Mutating a minibinder against a Shimia DUF6455 protein

The target is a DUF6455 domain-containing protein from Shimia.

Target sequence: MPDIAKMKRHASLVDTAAARLGIDLEEQALSGALRFDEISDAVLKCMSCTNPDDCAHWLSRNEPVAESPPVYCRNKSLMRRLKEVPA

Starting binder sequence: MDSKELLRIAIVFLKMQGYGDIVESAKSPLEILEKFASAIKNSEEYKEPYKELEELIEEYKKANQ

Co-folded model of the target and the binder:
Amino acid sequence: MPDIAKMKRHASLVDTAAARLGIDLEEQALSGALRFDEISDAVLKCMSCTNPDDCAHWLSRNEPVAESPPVYCRNKSLMRRLKEVPA
Amino acid sequence: MDSKELLRIAIVFLKMQGYGDIVESAKSPLEILEKFASAIKNSEEYKEPYKELEELIEEYKKANQ
Repeated sequence: MPDIAKMKRHASLVDTAAARLGIDLEEQALSGALRFDEISDAVLKCMSCTNPDDCAHWLSRNEPVAESPPVYCRNKSLMRRLKEVPA
Repeated sequence: MDSKELLRIAIVFLKMQGYGDIVESAKSPLEILEKFASAIKNSEEYKEPYKELEELIEEYKKANQ
């Protein structure tokens, strides 16, 4: 059985990282631009990340909309795609 | 655990357990949450999340009446 605490942590990391890049994942899903299975894949990729503490630290900084996620982010292609889609 | 958090966990769990087709085809959060509840019903590891999930499913059903 998957570790629920780990799933919860990485779901939060994905949602917060998207928000830092100006992306509301819930809004993208409701609009049809993003499927539920794409969100689950994003969280799964994030769960394989070896730098979750660095990512959490980056997210704790009070910065405006960023241009890109950290270079180690397994979801940078997805985030780039969603950032380029007009909201 | 709030409803958004439970839904995120549900879609990830179902994908990991081979129910990706349900995540892909679901039209509402309720479909996903009910499948998740069925999948973890007898799991000792998920006993506490199951109780919270039952409450959330009931609330969704009330909200859609």

All structures and outcomes here are computed rather than measured, so read every effect on binding as a prediction.

1. Would Glu24Leu, in the binder's second helix, impair recognition of the target? No, predicted recognition stays steady. Glu24 lies close to the target's Asp37, another negative charge, while leucine rests against that residue with no repulsion. Relieving the repulsion apparently gains little, and the starting design remains the parent, the best design so far on which each mutation is made.

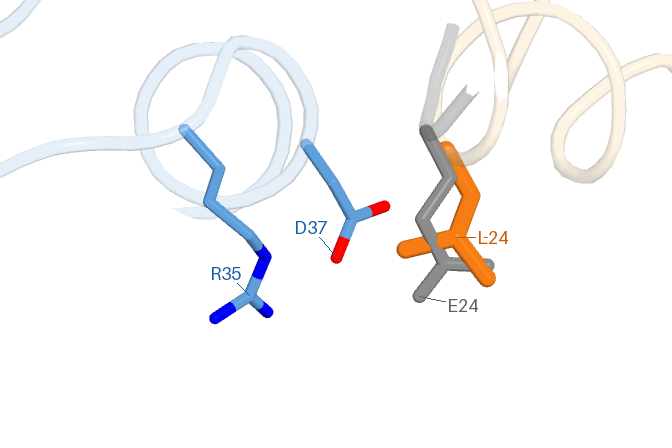
Glu24Leu near target Arg35 and Asp37, with the old side chain gray, the new one orange and the target's residues blue. In every panel, a dashed line is a polar contact in that particular model; the text follows the consensus of the predictions, so the two can differ.

2. What's the verdict on Glu5Ile, in the binder's first helix? Neutral, with predicted binding unchanged. Glu5 lies against the target's Lys8 and forms a salt bridge with it. Isoleucine gives up the bridge but touches both Lys8 and Ala11 of the target, so nonpolar contact may make up for the lost charge pair. The parent stays.

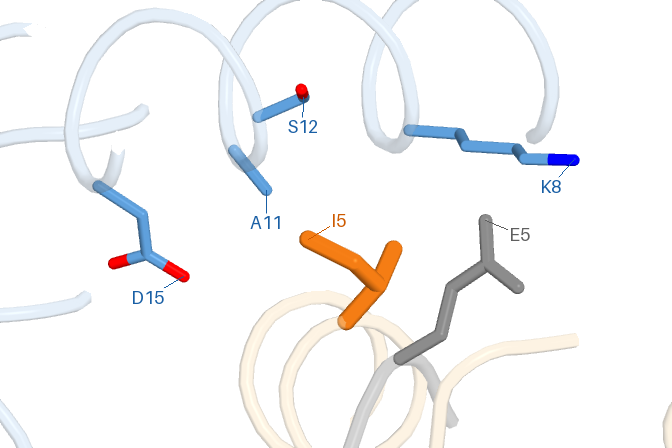
Glu5Ile beside target Lys8, Ala11, Ser12 and Asp15.

3. Following Ile32Gln, how does the binder compare with the parent? It is predicted to bind far worse. Ile32, in the third helix, sits against the target's Phe36, and with glutamine the complex cannot be modelled reliably. A polar amide is probably a poor substitute for hydrocarbon beside that aromatic ring.

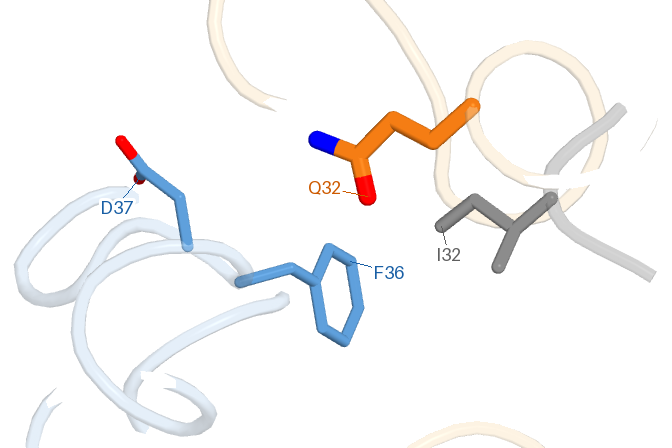
Ile32Gln with target Phe36 and Asp37.

4. What's the call on Glu5Tyr: keep, cut or indifferent? Cut, since predicted binding worsens. The mutation removes the charge that pairs with the target's Lys8, and the binder's placement becomes uncertain. Isoleucine loses that charge harmlessly, so the trouble may be the ring's bulk.

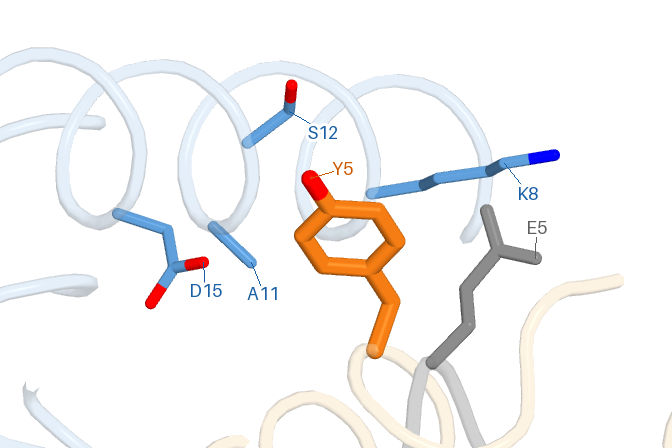
Glu5Tyr among target Lys8, Ala11, Ser12 and Asp15.

5. Arg8Lys, in the first helix, would impair recognition. True? Not true; modelled recognition holds steady. Arginine contacts the target's Ala11 and Ile39 and forms salt bridges with its Asp15 and Glu26. Lysine keeps all but the Glu26 bridge. Elsewhere, binder Met16 reaches target Met7 and Met47, and binder Gln17 meets target Pro2, perhaps offsetting the loss. The mutation is not carried forward.

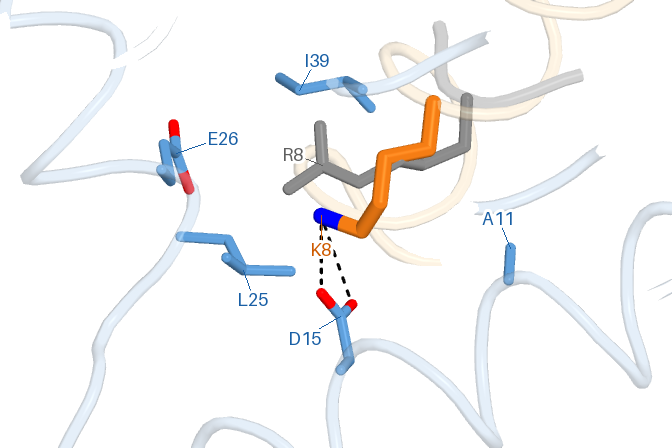
Arg8Lys with target Ala11, Asp15, Glu26 and Ile39.

6. What's the verdict on Val12Tyr? Strongly unfavourable, with much weaker predicted binding. Val12, on the first helix, nestles among the target's Met7, Ser40, Val43 and Leu44. Tyrosine yields no trustworthy model of the complex, but the likely problem is that a hollow suited to valine cannot hold a large ring.

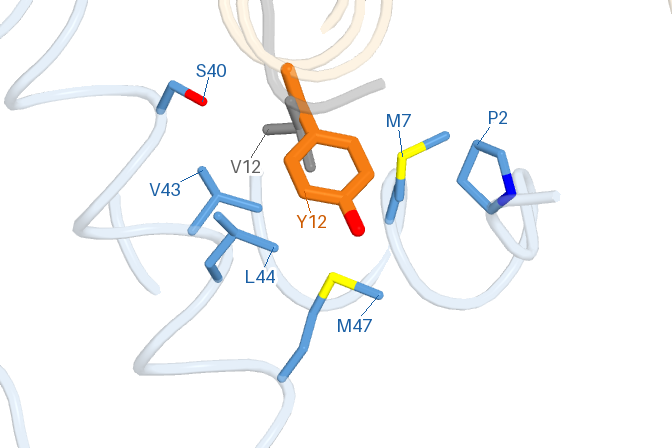
Val12Tyr amid target Met7, Ser40, Val43 and Leu44.

7. With Val12Trp, how does binding compare with the parent's? It is expected to be far worse. Valine's fit against target Met7, Ser40, Val43 and Leu44 gives way to an arrangement too uncertain to interpret. Tryptophan offers ample hydrophobic surface, which suggests that greasiness cannot compensate for excess size here.

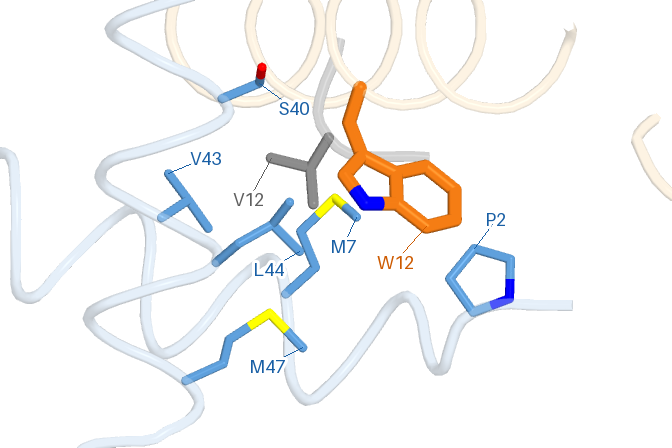
Val12Trp with target Met7, Ser40, Val43, Leu44 and Met47.

8. Is Glu5Val one to keep, one to cut or a matter of indifference? Indifference, as computed binding is flat. Valine only grazes the target's Lys8, where glutamate makes a salt bridge. That bridge again looks dispensable, and the parent is unchanged.

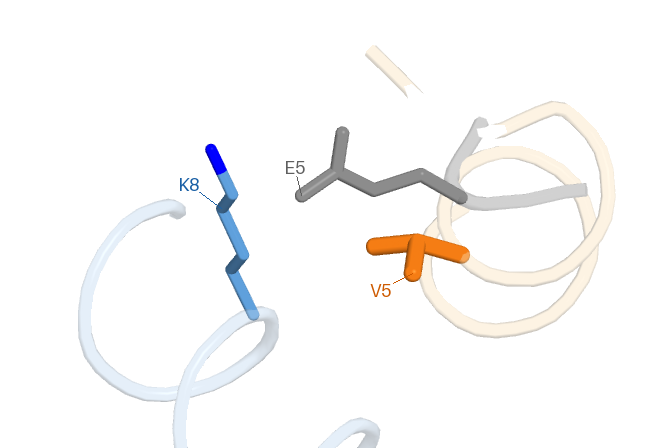
Glu5Val next to target Lys8.

9. Would Ile9Glu, in the first helix, impair recognition? No, it is predicted to stay about level. Isoleucine touches the target's Ile4, Met7 and Lys8, whereas glutamate keeps only Lys8 and adds a salt bridge to it. Other contacts shift too: among them, binder Val12 and Phe13 leave target Leu44 and Pro2 respectively, while binder Met16 and Ala26 reach target Met7 and Phe36. Gains and losses seem to cancel, and Ile9 stays.

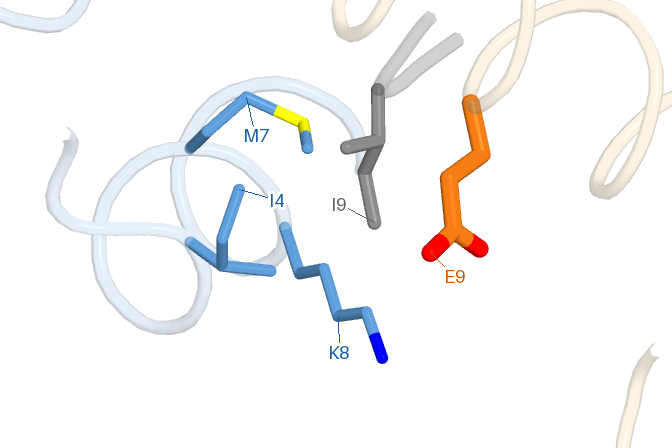
Ile9Glu beside target Ile4, Met7 and Lys8.

10. What's the verdict on Phe13Met, also in the first helix? Neutral, with no real change in modelled binding. Phenylalanine leans on Pro2 in the target's N-terminal loop, and methionine keeps that contact while extending to target Met7. A flexible nonpolar chain appears to serve as well as the ring, and the parent retains Phe13.

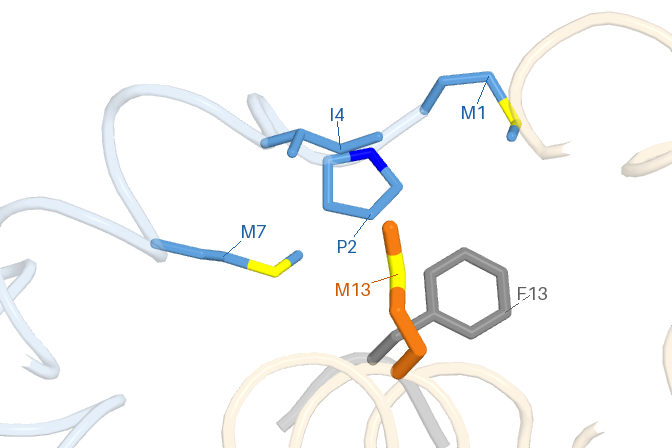
Phe13Met near target Met1, Pro2, Ile4 and Met7.

11. After Glu5Asn, how does the binder stand against the parent? It is predicted to bind worse. Asparagine cannot form glutamate's salt bridge with target Lys8, and no dependable structure shows what it does instead. It may suffer from offering neither that charge nor the nonpolar surface of isoleucine or valine, while also being a poor helix former.

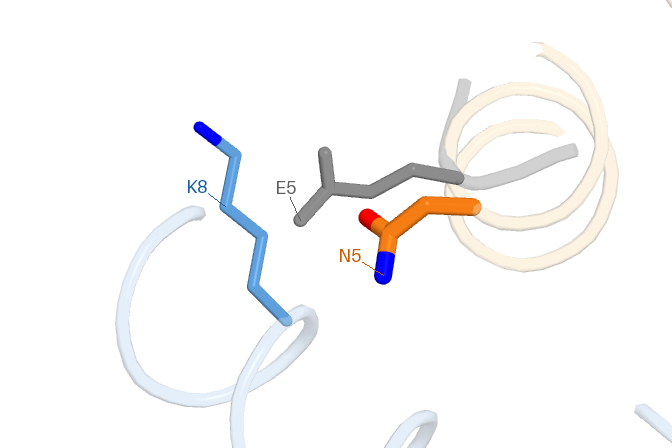
Glu5Asn with target Lys8.

12. What's the call on Arg8Tyr: keep, cut or indifferent? Keep; predicted binding improves. Tyrosine preserves arginine's contacts with target Ala11 and Ile39. In place of the salt bridges, it lies against target Asp15 and hydrogen-bonds to that residue and to the backbone of target Glu26. Binder Lys4 now pairs with Asp15 and binder Met16 reaches target Met7, though binder Val12 loses target Ser40 and binder Lys15 loses target Asp41 and Leu44. A rigid ring with a polar tip may suit this partly nonpolar, partly acidic patch better than flexible arginine or lysine. This design becomes the parent.

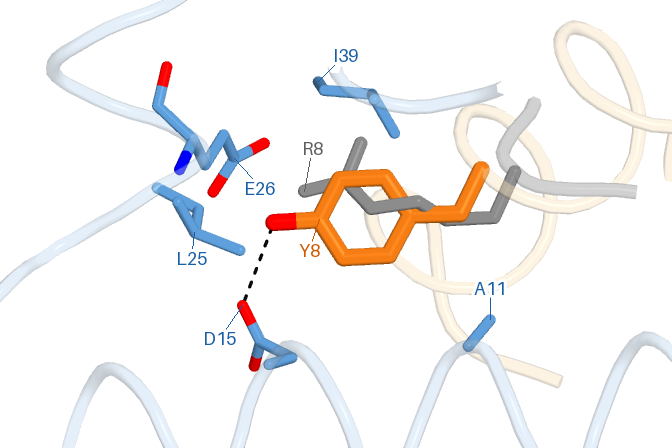
Arg8Tyr among target Ala11, Asp15, Glu26 and Ile39.

13. Pro49Phe, in the fourth helix, would impair recognition. True? Not true; computed recognition is steady. Both side chains contact the target's Ile4. Changes elsewhere are mixed: binder Lys4 gains a salt bridge to target Asp24 and binder Glu5 a hydrogen bond to target Ser12, but binder Asp2 nears the like-charged target Asp15 and some first-helix packing is lost. The larger ring brings no evident advantage, so Pro49 stays.

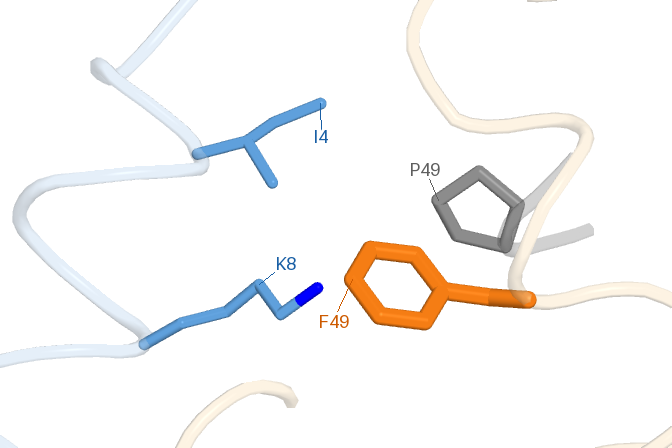
Pro49Phe beside target Ile4 and Lys8.

14. What's the verdict on Glu5Ile in the parent that carries Tyr8? Favourable: predicted binding improves. Here Glu5 only brushes target Lys8, while isoleucine settles against target Ala11 and Asp15. Binder Ile9 gains target Met7, binder Val12 regains target Ser40 and binder Lys15 bridges to target Asp37, although binder Met16 loses Met7. The same mutation is neutral in trial 2, and the difference may be that glutamate now has no salt bridge to give up. Ile5 joins Tyr8 in the parent.

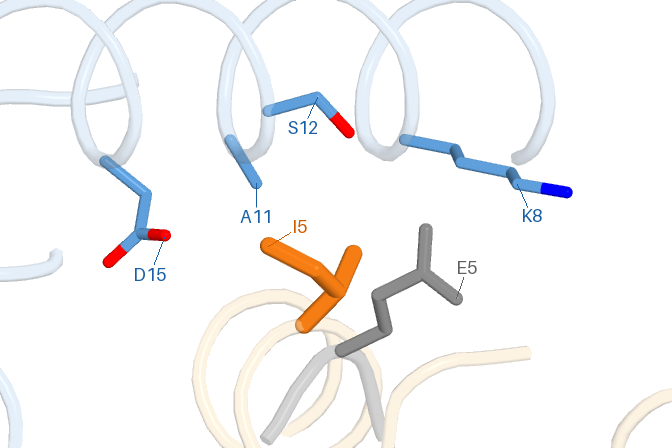
Glu5Ile with target Lys8, Ala11, Ser12 and Asp15.

15. Following Ile22Val, in the second helix, how does the binder compare with the parent? It is expected to bind comparably. Neither residue makes lasting contact with the target, and the binder seems to tolerate the slightly smaller side chain. Ile22 is retained.

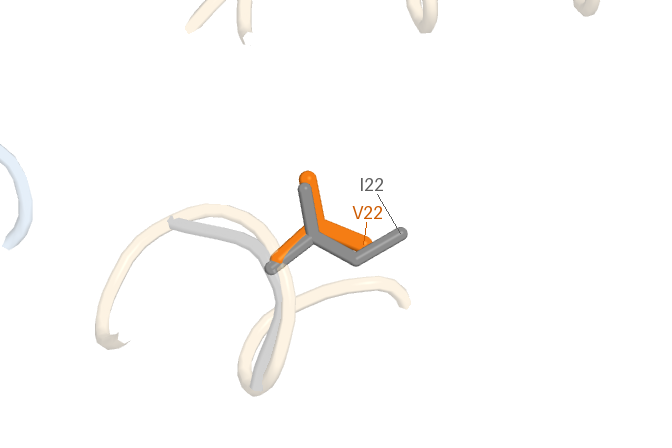
Ile22Val, with no target residue close enough to be drawn.

16. Keep, cut or indifferent for Val23Arg? Cut, because modelled binding worsens. Valine, on the second helix, rests against the target's Phe36 and Asp37. Arginine trades that packing for a salt bridge to Asp37, and binder Glu24 stops touching the same aspartate. Although binder Lys15 recovers target Asp41 and Leu44, the new charge pairs seem to be worth less than close nonpolar contact at Phe36.

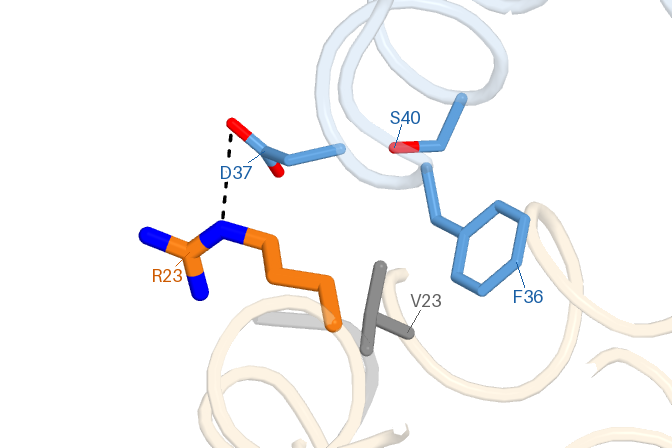
Val23Arg near target Phe36, Asp37 and Ser40.

17. Would Val12Arg impair recognition? Yes, and the predicted loss is large. Like valine, arginine touches target Met7, Val43 and Leu44, and it also hydrogen-bonds to the side chain and backbone of target Ser40. Despite some gains farther away, the neighbouring binder residues Phe13, Lys15 and Met16 lose their hold on target Met7, Asp37 and Leu44 respectively. Bulk is the probable cause, as with tyrosine and tryptophan, compounded by a charge in mostly nonpolar surroundings.

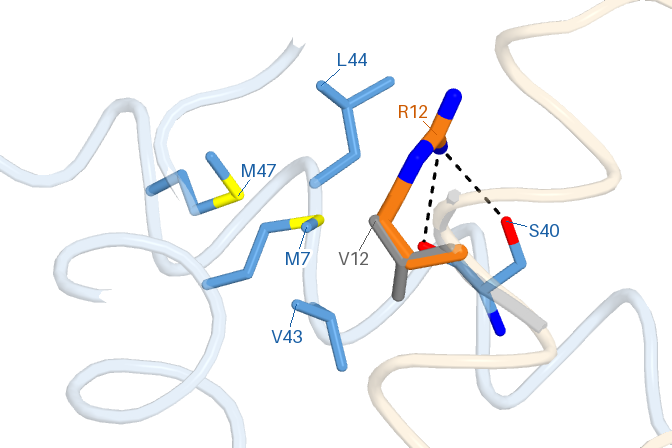
Val12Arg amid target Met7, Ser40, Val43 and Leu44.

18. What's the verdict on Tyr60Ile, in the fourth helix? Favourable, with better predicted binding. Tyrosine makes only glancing contact with target Glu26, and isoleucine has no consistent contact with the target, so the contacts do not explain the gain. Ile60 is carried into the parent.

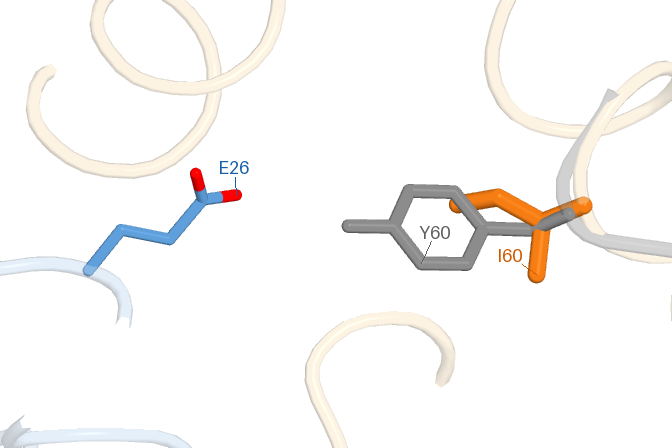
Tyr60Ile with target Glu26.

19. With Tyr46Ser, in a binder loop, how does binding compare with the parent's? It is predicted to be far worse. Tyrosine lies against the target's Met1, Ile4 and Met7 and hydrogen-bonds to the backbone of its Pro2. Serine keeps none of this, presumably because it is too short. Binder Tyr50 picks up a bond to that backbone and, with binder Leu53, meets target Ile4, but these contacts appear insufficient to replace the ring.

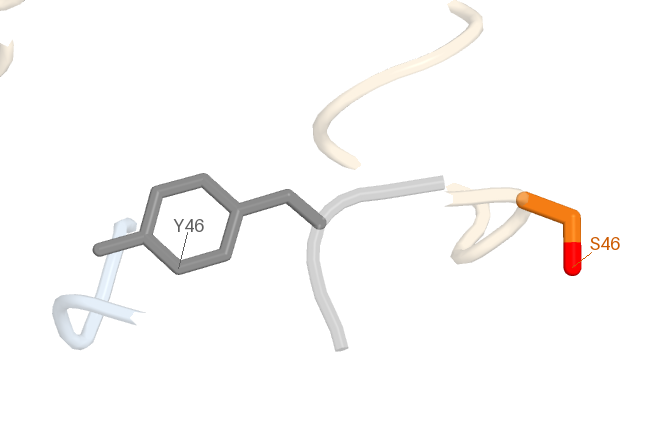
Tyr46Ser, with the old binder laid onto the new pose and no target residue close enough to be drawn.

The best design overall combines Glu5Ile, Arg8Tyr and Tyr60Ile. It is predicted to bind far better than the starting binder, and its interface is modelled with confidence.

Final binder sequence: MDSKILLYIAIVFLKMQGYGDIVESAKSPLEILEKFASAIKNSEEYKEPYKELEELIEEIKKANQ

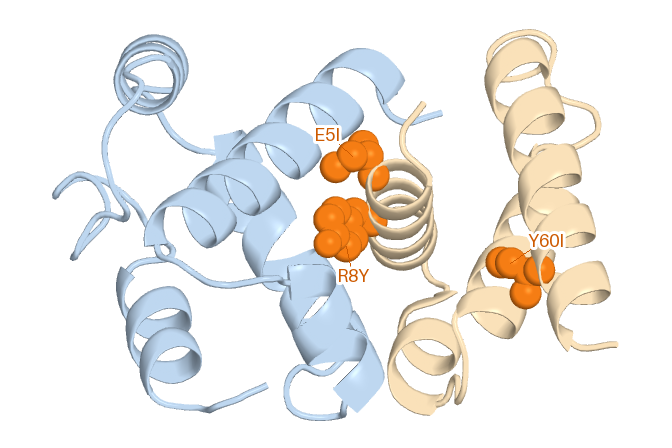
The whole final complex, with the target pale blue, the binder pale orange and the side chains that differ from the start as orange spheres.

What does this target want from a binder? The predictions favor a closely fitting, largely nonpolar first helix, centred on a small hydrophobic residue at position 12, where valine sits among target Met7, Ser40, Val43 and Leu44. At binder position 8 they favor tyrosine, which combines packing with hydrogen bonds to target Asp15 and the Glu26 backbone. With that tyrosine present, isoleucine is preferred to glutamate at position 5, beside target Ala11.

Around that helix, the predictions favor nonpolar binder residues, Val23 and Ile32, against target Phe36, and the ring and hydrogen bond of binder Tyr46 at the target's N-terminus. Isoleucine is also preferred to tyrosine at position 60, though it makes no lasting target contact. Binder positions 9, 13, 22, 24 and 49 each tolerate the one alternative tried.

The changes predicted to weaken binding, and so to avoid, are large side chains at position 12, a small one at 46, polar or charged replacements facing target Phe36, and tyrosine or asparagine at position 5. Across these models, fit and packing appear to count for more than added salt bridges.